Biochemist: The target is a bacterial HTH-like domain-containing protein: MTETQIYESIKQAINSAPRNGQTVEMHLQMIKYADHLKNVTAKEFCEGVGLKASFGTEFSKMRNLTERLKASGLDTSKL

The starting design is a 79-residue minibinder: PSEPERFSARVDRAFRRWIRRNLRKAKKIKDLHEYILYLGIAAFKIADRLAKGREKLFNVGLERAAEIAVEVARKIIAQ

Co-folded model of the target and the binder:
Amino acid sequence: MTETQIYESIKQAINSAPRNGQTVEMHLQMIKYADHLKNVTAKEFCEGVGLKASFGTEFSKMRNLTERLKASGLDTSKL
Amino acid sequence: PSEPERFSARVDRAFRRWIRRNLRKAKKIKDLHEYILYLGIAAFKIADRLAKGREKLFNVGLERAAEIAVEVARKIIAQ
């Protein structure tokens, strides 16, 4: 998948989530695609998905979380 | 103990308390990876809240909480 295809997939998933679950869906999508987006800056990610720049810190933290979860046994390919 | 060690223990206690309050009442999740993700996002929120923008402490706390998230998820799914 290209980065553009990933951003569109994330945008669509967030928009399709219930209104009170959109932040949770955003976190899930960040974790799901963290490995595909290793070379992407937080700024590029936010611009690509259409998120406020303030979520860039959250993206960086979700990449960190993903690495820690993978080290403990999470298989991101099954997301 | 050092400040990172005290913070890690604080996150450990807070996250285990959250788990006790929320685990069976919140979700009927049967998939191991989905459960790890659910707990991991909760772990992130707790570490972020307690770190109050102190990045080094956040990273230490998140590491501990991710270990707990995987440990707990494996035990619950194995039952």

How does it sit?

Structural biologist: Its second and third helices face the target. From helix 2, His33, Ile36, Leu37 and Ile41 meet a largely nonpolar patch that includes target Leu28, Ile31, Leu74 and Leu79, while Asp48 forms a salt bridge with target Lys61. Helix 3 runs along the target from Lys61 to Ser72. These structures, and every shift in binding we discuss, come from computation rather than measurement.

Biochemist: With that as the baseline, what does tryptophan in place of Leu62 do?

Structural biologist: The mutant is predicted to bind more weakly. Leucine on helix 3 rests against target Asn64 and Leu65, whereas tryptophan yields no reliable bound arrangement. Its double ring may be too bulky there.

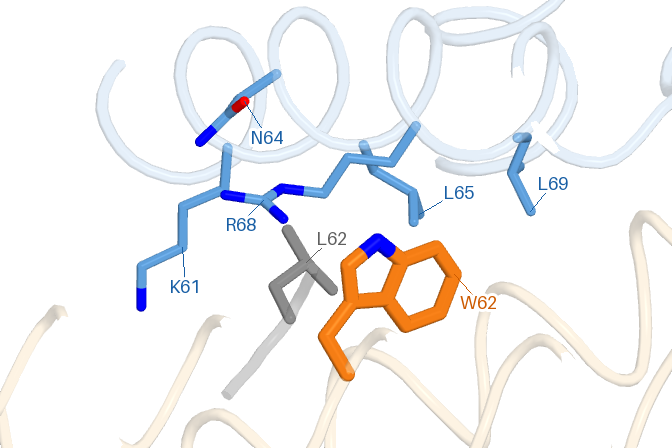
Tryptophan (orange) in place of binder Leu62 (gray), with target residues including Asn64 and Leu65 in blue. In every panel, a dashed line is a polar contact in that particular model; the text counts only contacts that most of the models share.

Biochemist: And phenylalanine in place of Asn59, on the same helix?

Structural biologist: Predicted binding is about the same, so the baseline stays. A hydrogen bond to target Asn64 gives way to packing against that residue, and binder Ile36 picks up target Leu69. The gains may offset the loss.

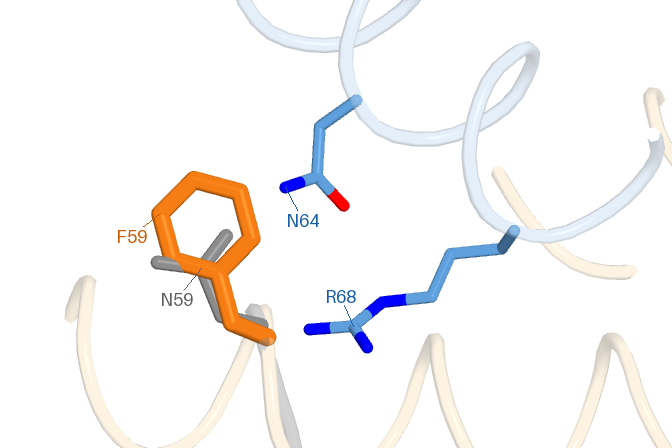
Phenylalanine in place of binder Asn59, with target Asn64 and Arg68.

Biochemist: What about tyrosine in place of Val70?

Structural biologist: The calculation disfavors it. Valine sits against target Ser72 from helix 3, and the mutant cannot be placed with confidence. A compact side chain probably fits the end of that target helix better than a long aromatic one.

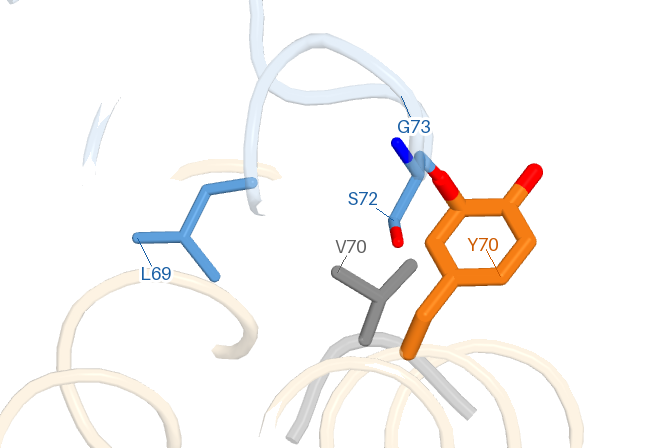
Tyrosine in place of binder Val70, with target Leu69, Ser72 and Gly73.

Biochemist: Phenylalanine in place of Leu62?

Structural biologist: Weaker binding is predicted. Where leucine meets target Asn64 and Leu65, phenylalanine leaves the docking uncertain. Taken with tryptophan, this suggests that rigid rings suit the site poorly.

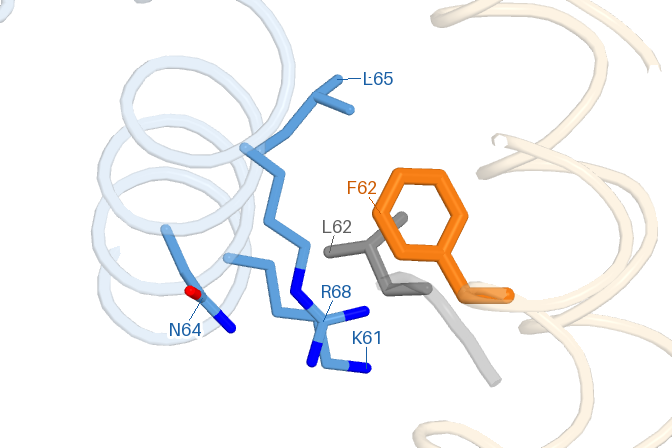
Phenylalanine in place of binder Leu62, with target Asn64, Leu65 and Arg68.

Biochemist: How does leucine in place of Arg74 fare?

Structural biologist: It is disfavored by the calculation. This arginine, late in helix 3, hydrogen-bonds to the backbone of target Ser72. A leucine side chain cannot do that, which may be the reason, though there is no dependable mutant complex to inspect.

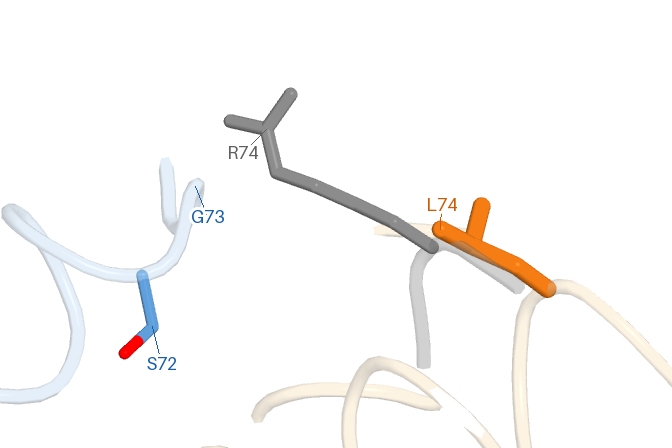
Leucine in place of binder Arg74, with target Ser72 and Gly73.

Biochemist: Suppose we combine phenylalanine in place of Ile36 with aspartate in place of Glu63?

Structural biologist: That mutant is predicted to bind more weakly. In the baseline, Ile36 touches target Leu74 and Glu63, on helix 3, lies against target Arg68; the new contacts are unresolved. The larger ring, the shorter acid or both could be responsible.

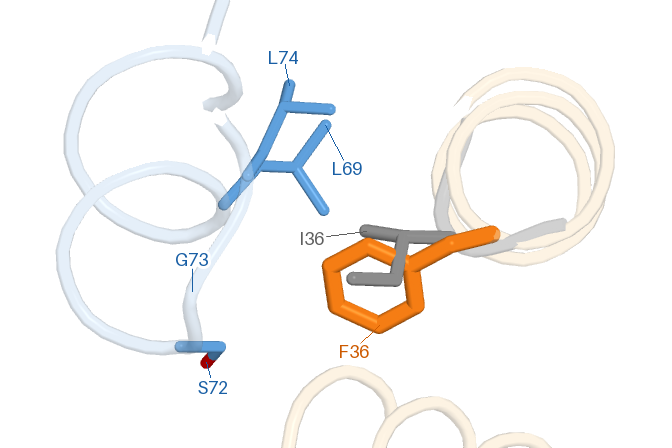
Phenylalanine in place of binder Ile36, with target Leu69 and Leu74.

Biochemist: And tryptophan in place of Glu63, with threonine in place of Arg74?

Structural biologist: The calculation disfavors the pair and settles on no clear binding mode. The original residues contact target Arg68 and Ser72, respectively. Tryptophan removes a negative charge near that arginine, and threonine may not reach the serine's backbone, but their effects cannot be separated.

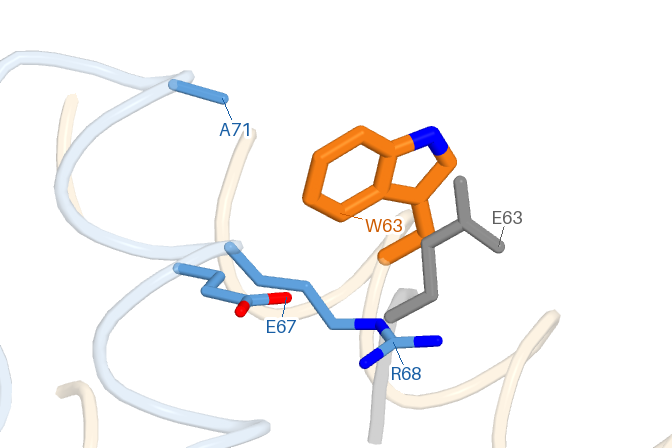
Tryptophan in place of binder Glu63, with target Glu67, Arg68 and Ala71.

Biochemist: What of lysine in place of Ala9, plus methionine in place of Leu62?

Structural biologist: Predicted binding hardly moves, and neither change is kept. Position 9, on helix 1, has no lasting target contact either way. Methionine holds on to target Leu65 but gives up Asn64, so a flexible nonpolar chain seems tolerable here.

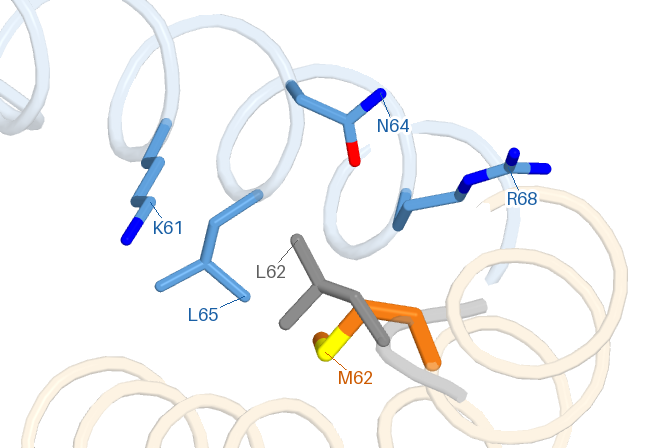
Methionine in place of binder Leu62, with target Asn64 and Leu65.

Biochemist: Aspartate in place of Phe44, on helix 2?

Structural biologist: The calculation is essentially indifferent, so phenylalanine stays. Its ring contacts target His27, Glu58, Lys61 and Met62; aspartate instead forms a salt bridge with Lys61 and touches Leu65. Either the charge pair compensates, or the ring contributes less than its contacts suggest.

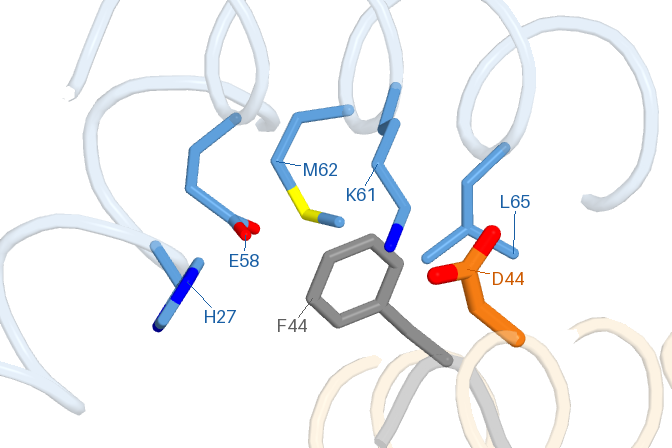
Aspartate in place of binder Phe44, with target His27, Lys61 and Leu65.

Biochemist: How about tryptophan in place of Gly40 and asparagine in place of Ala66?

Structural biologist: Binding is predicted to weaken. Gly40 on helix 2 only grazes target Leu65 and Leu69, while Ala66 on helix 3 nestles against target Arg68 and Leu69. The mutant's placement is doubtful, but either larger residue could crowd this shared surface.

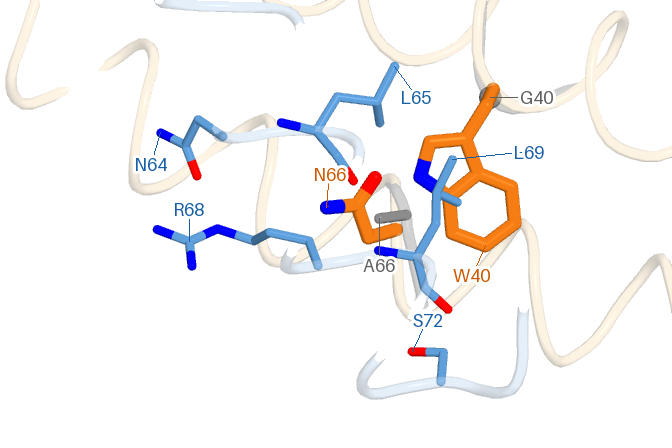
Asparagine in place of binder Ala66 and tryptophan in place of Gly40, overlaid on the baseline's pose, with target Leu65, Arg68 and Leu69.

Biochemist: Arginine in place of Ile36?

Structural biologist: This change is disfavored by the calculation. Isoleucine makes a nonpolar contact with target Leu74, and no trustworthy complex emerges with arginine. Bringing a charge onto that greasy patch is probably costly.

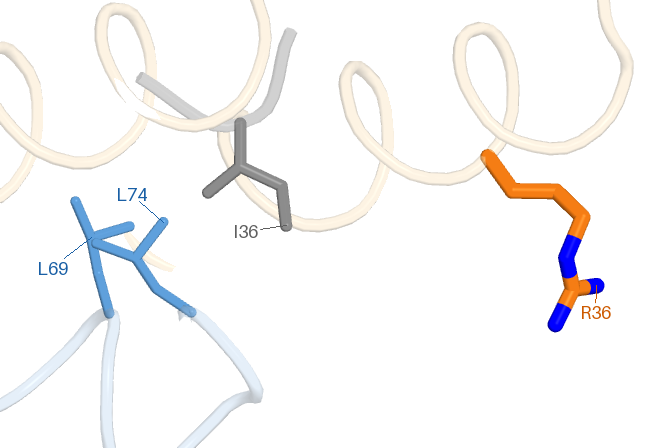
Arginine in place of binder Ile36, overlaid on the baseline's pose, with target Leu69 and Leu74.

Biochemist: What happens with leucine in place of Tyr35 and alanine in place of Phe44?

Structural biologist: The mutant is predicted to bind far more tightly and becomes the baseline. Position 35, also on helix 2, makes no consistent target contact before or after. Alanine gives up the ring's broad contact and merely brushes target Met62 and Leu65. Meanwhile binder Ile36 gains target Leu69 and binder Asp48 settles against target Lys61, though binder His33 stops packing against target Asp75. Removing the ring may let the helix seat better, but aspartate there brings no predicted gain, and the change at 35 could also matter.

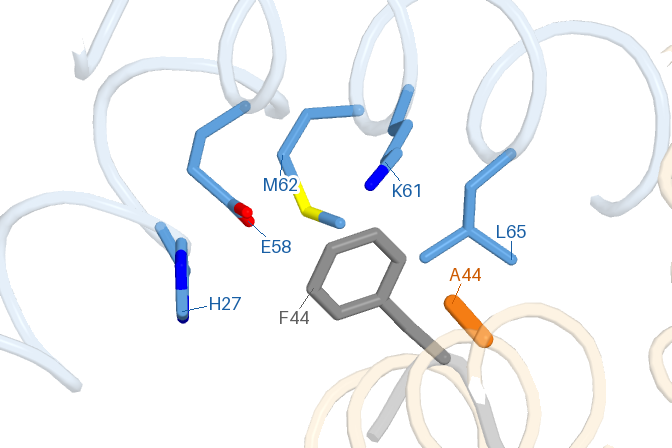
Alanine in place of binder Phe44, with target Lys61, Met62 and Leu65.

Biochemist: On that baseline, what does lysine in place of Leu62 do?

Structural biologist: Much weaker binding is predicted. Leucine now contacts target Asn64, Leu65 and Arg68, while the lysine mutant has no well-defined position. A positive charge likely sits badly against a leucine and near target Lys61 and Arg68.

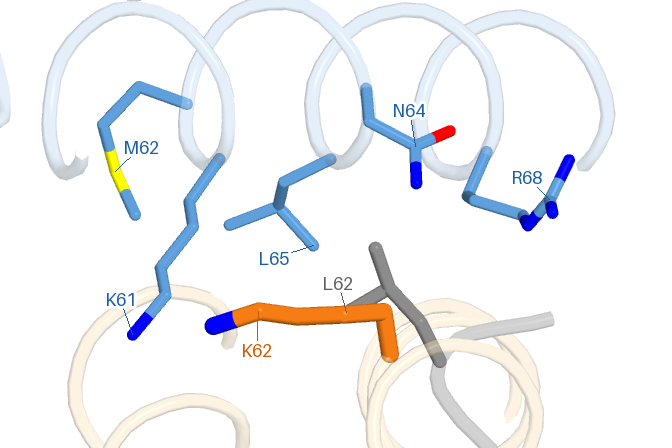
Lysine in place of binder Leu62, with target Lys61, Leu65 and Arg68.

Biochemist: Methionine in place of Ile36, together with glutamine in place of Asn59?

Structural biologist: The prediction is roughly level, so the baseline stands. Methionine keeps target Leu74 but loses Leu69, and glutamine, like asparagine in this baseline, only skims target Asn64 and Arg68. Binder His33, Leu37 and Glu63 gain contacts with target Asp75, Leu74 and Arg68, respectively, perhaps making up the difference.

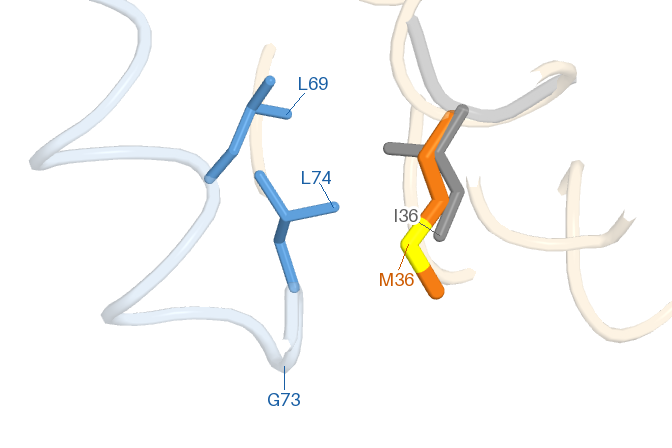
Methionine in place of binder Ile36, with target Leu69, Gly73 and Leu74.

Biochemist: And valine in place of Ala66?

Structural biologist: The calculation strongly disfavors it. Valine touches target Arg68 and Leu69 just as alanine does, but binder Ile36 loses both target Leu69 and Leu74, and binder His33 trades target Lys78 for Asp75. The extra bulk may prop the neighboring helix away from the nonpolar patch.

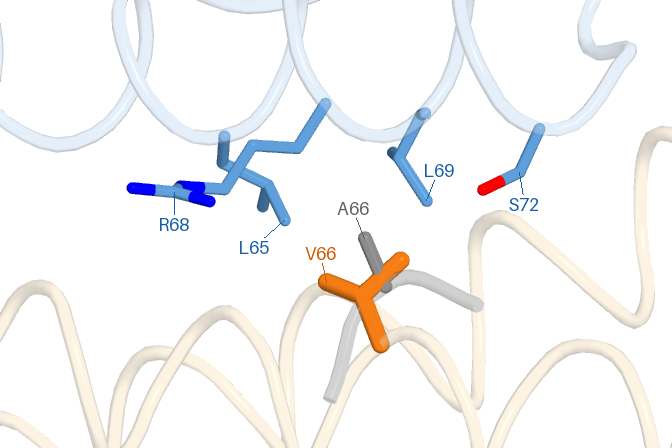
Valine in place of binder Ala66, with target Arg68 and Leu69.

Biochemist: What about glutamine in place of Arg49 and leucine in place of Phe58?

Structural biologist: That mutant is predicted to bind more weakly. Position 49 on helix 2 has no steady partner on the target in either form. On helix 3, leucine loses phenylalanine's contact with target Lys61, and binder Leu62 slips off target Leu65 and Arg68. Lost packing is a plausible cause, though the change at 49 may contribute.

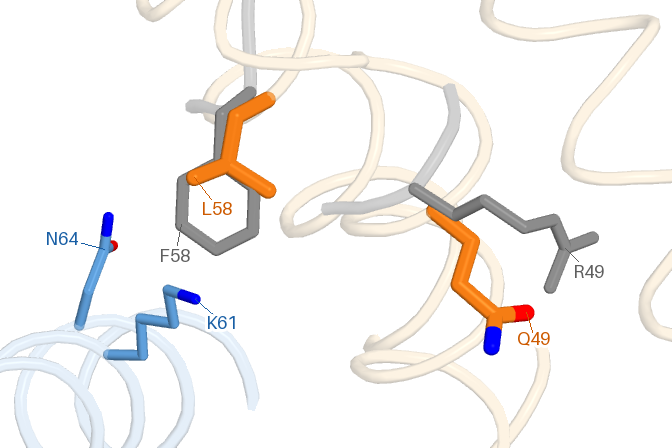
Leucine in place of binder Phe58 and glutamine in place of Arg49, with target Lys61 and Asn64.

Biochemist: Alanine in place of Leu37?

Structural biologist: It is strongly favored by the calculation and joins the baseline. Leucine on helix 2 presses against target Leu28, Ile31 and Leu79, which alanine scarcely reaches. Binder His33, however, gains packing against target Asp75 and a hydrogen bond to its backbone. The smaller residue probably lets this end of the helix fit more comfortably.

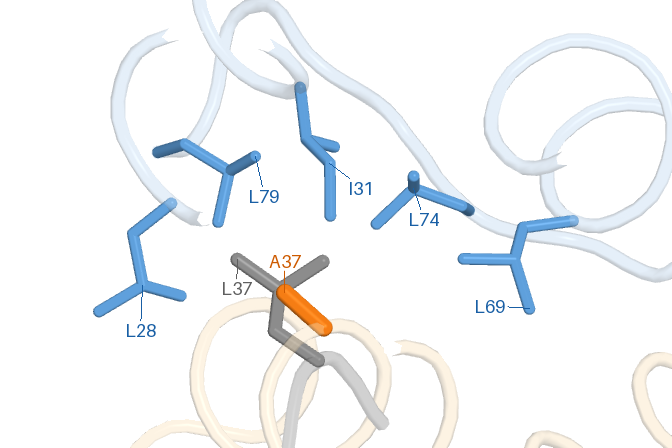
Alanine in place of binder Leu37, with target Leu28, Ile31 and Leu79.

Biochemist: And glutamine in place of Ala37, with arginine in place of Ala44?

Structural biologist: Binding is predicted to be far weaker, so both alanines stay. Where Ala37 makes only glancing contact, glutamine lies against target Leu28, Ile31 and Leu79 and hydrogen-bonds to the backbone of Leu28. Arginine keeps alanine's contact with target Leu65 and adds a salt bridge to Glu58, but also runs up against the positive Lys61. Crowding, burial of a polar group or charge repulsion could outweigh the added contacts; neither change can be blamed alone.

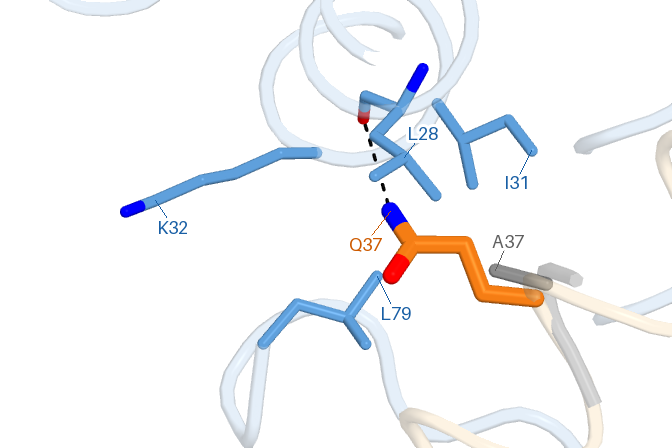
Glutamine in place of binder Ala37, with target Leu28, Ile31 and Leu79.

Biochemist: Which design comes out best overall?

Structural biologist: The one with leucine in place of Tyr35 and alanine in place of both Leu37 and Phe44. Its interface is confidently modelled, and it is predicted to bind far more tightly than the start.

Its sequence is: PSEPERFSARVDRAFRRWIRRNLRKAKKIKDLHELIAYLGIAAAKIADRLAKGREKLFNVGLERAAEIAVEVARKIIAQ

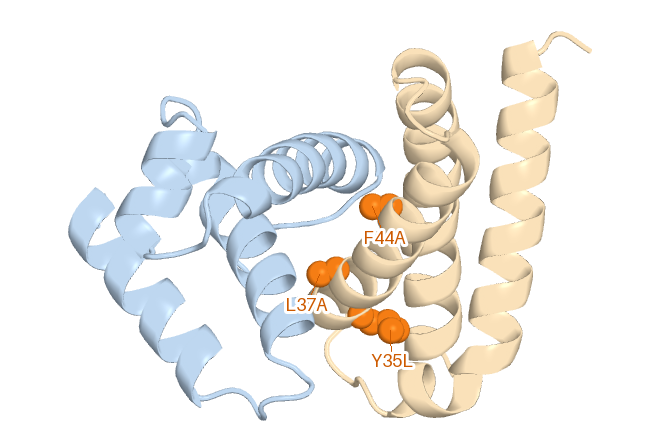
The whole final complex, with the target pale blue, the binder pale orange and the changed side chains Leu35, Ala37 and Ala44 as orange spheres.

Biochemist: So what does this target want from a binder?

Structural biologist: The predictions favor nonpolar side chains of moderate size at the main packing sites: binder Ile36 on target Leu69 and Leu74, Ile41 on target His27, Leu28 and Ile31, Leu62 on target Asn64, Leu65 and Arg68, and Val70 on target Ser72. Methionine appears tolerable at 36 and 62. Polar links complete the interface, from binder His33 to the backbone of target Asp75, Asp48 to target Lys61, and the more replaceable Asn59 to target Asn64.

They also favor alanine at binder positions 37 and 66, and probably at 44, although that gain comes paired with Leu35. Keeping binder Arg74 and Phe58 looks prudent, even though neither is a main contact in the final complex. They disfavor aromatic rings at 62 and 70, positive charge at 36 and 62, and even valine's modest bulk at 66. Against this target, a side chain that touches more does not necessarily improve predicted binding, and a small one that leaves its neighbors room can do better.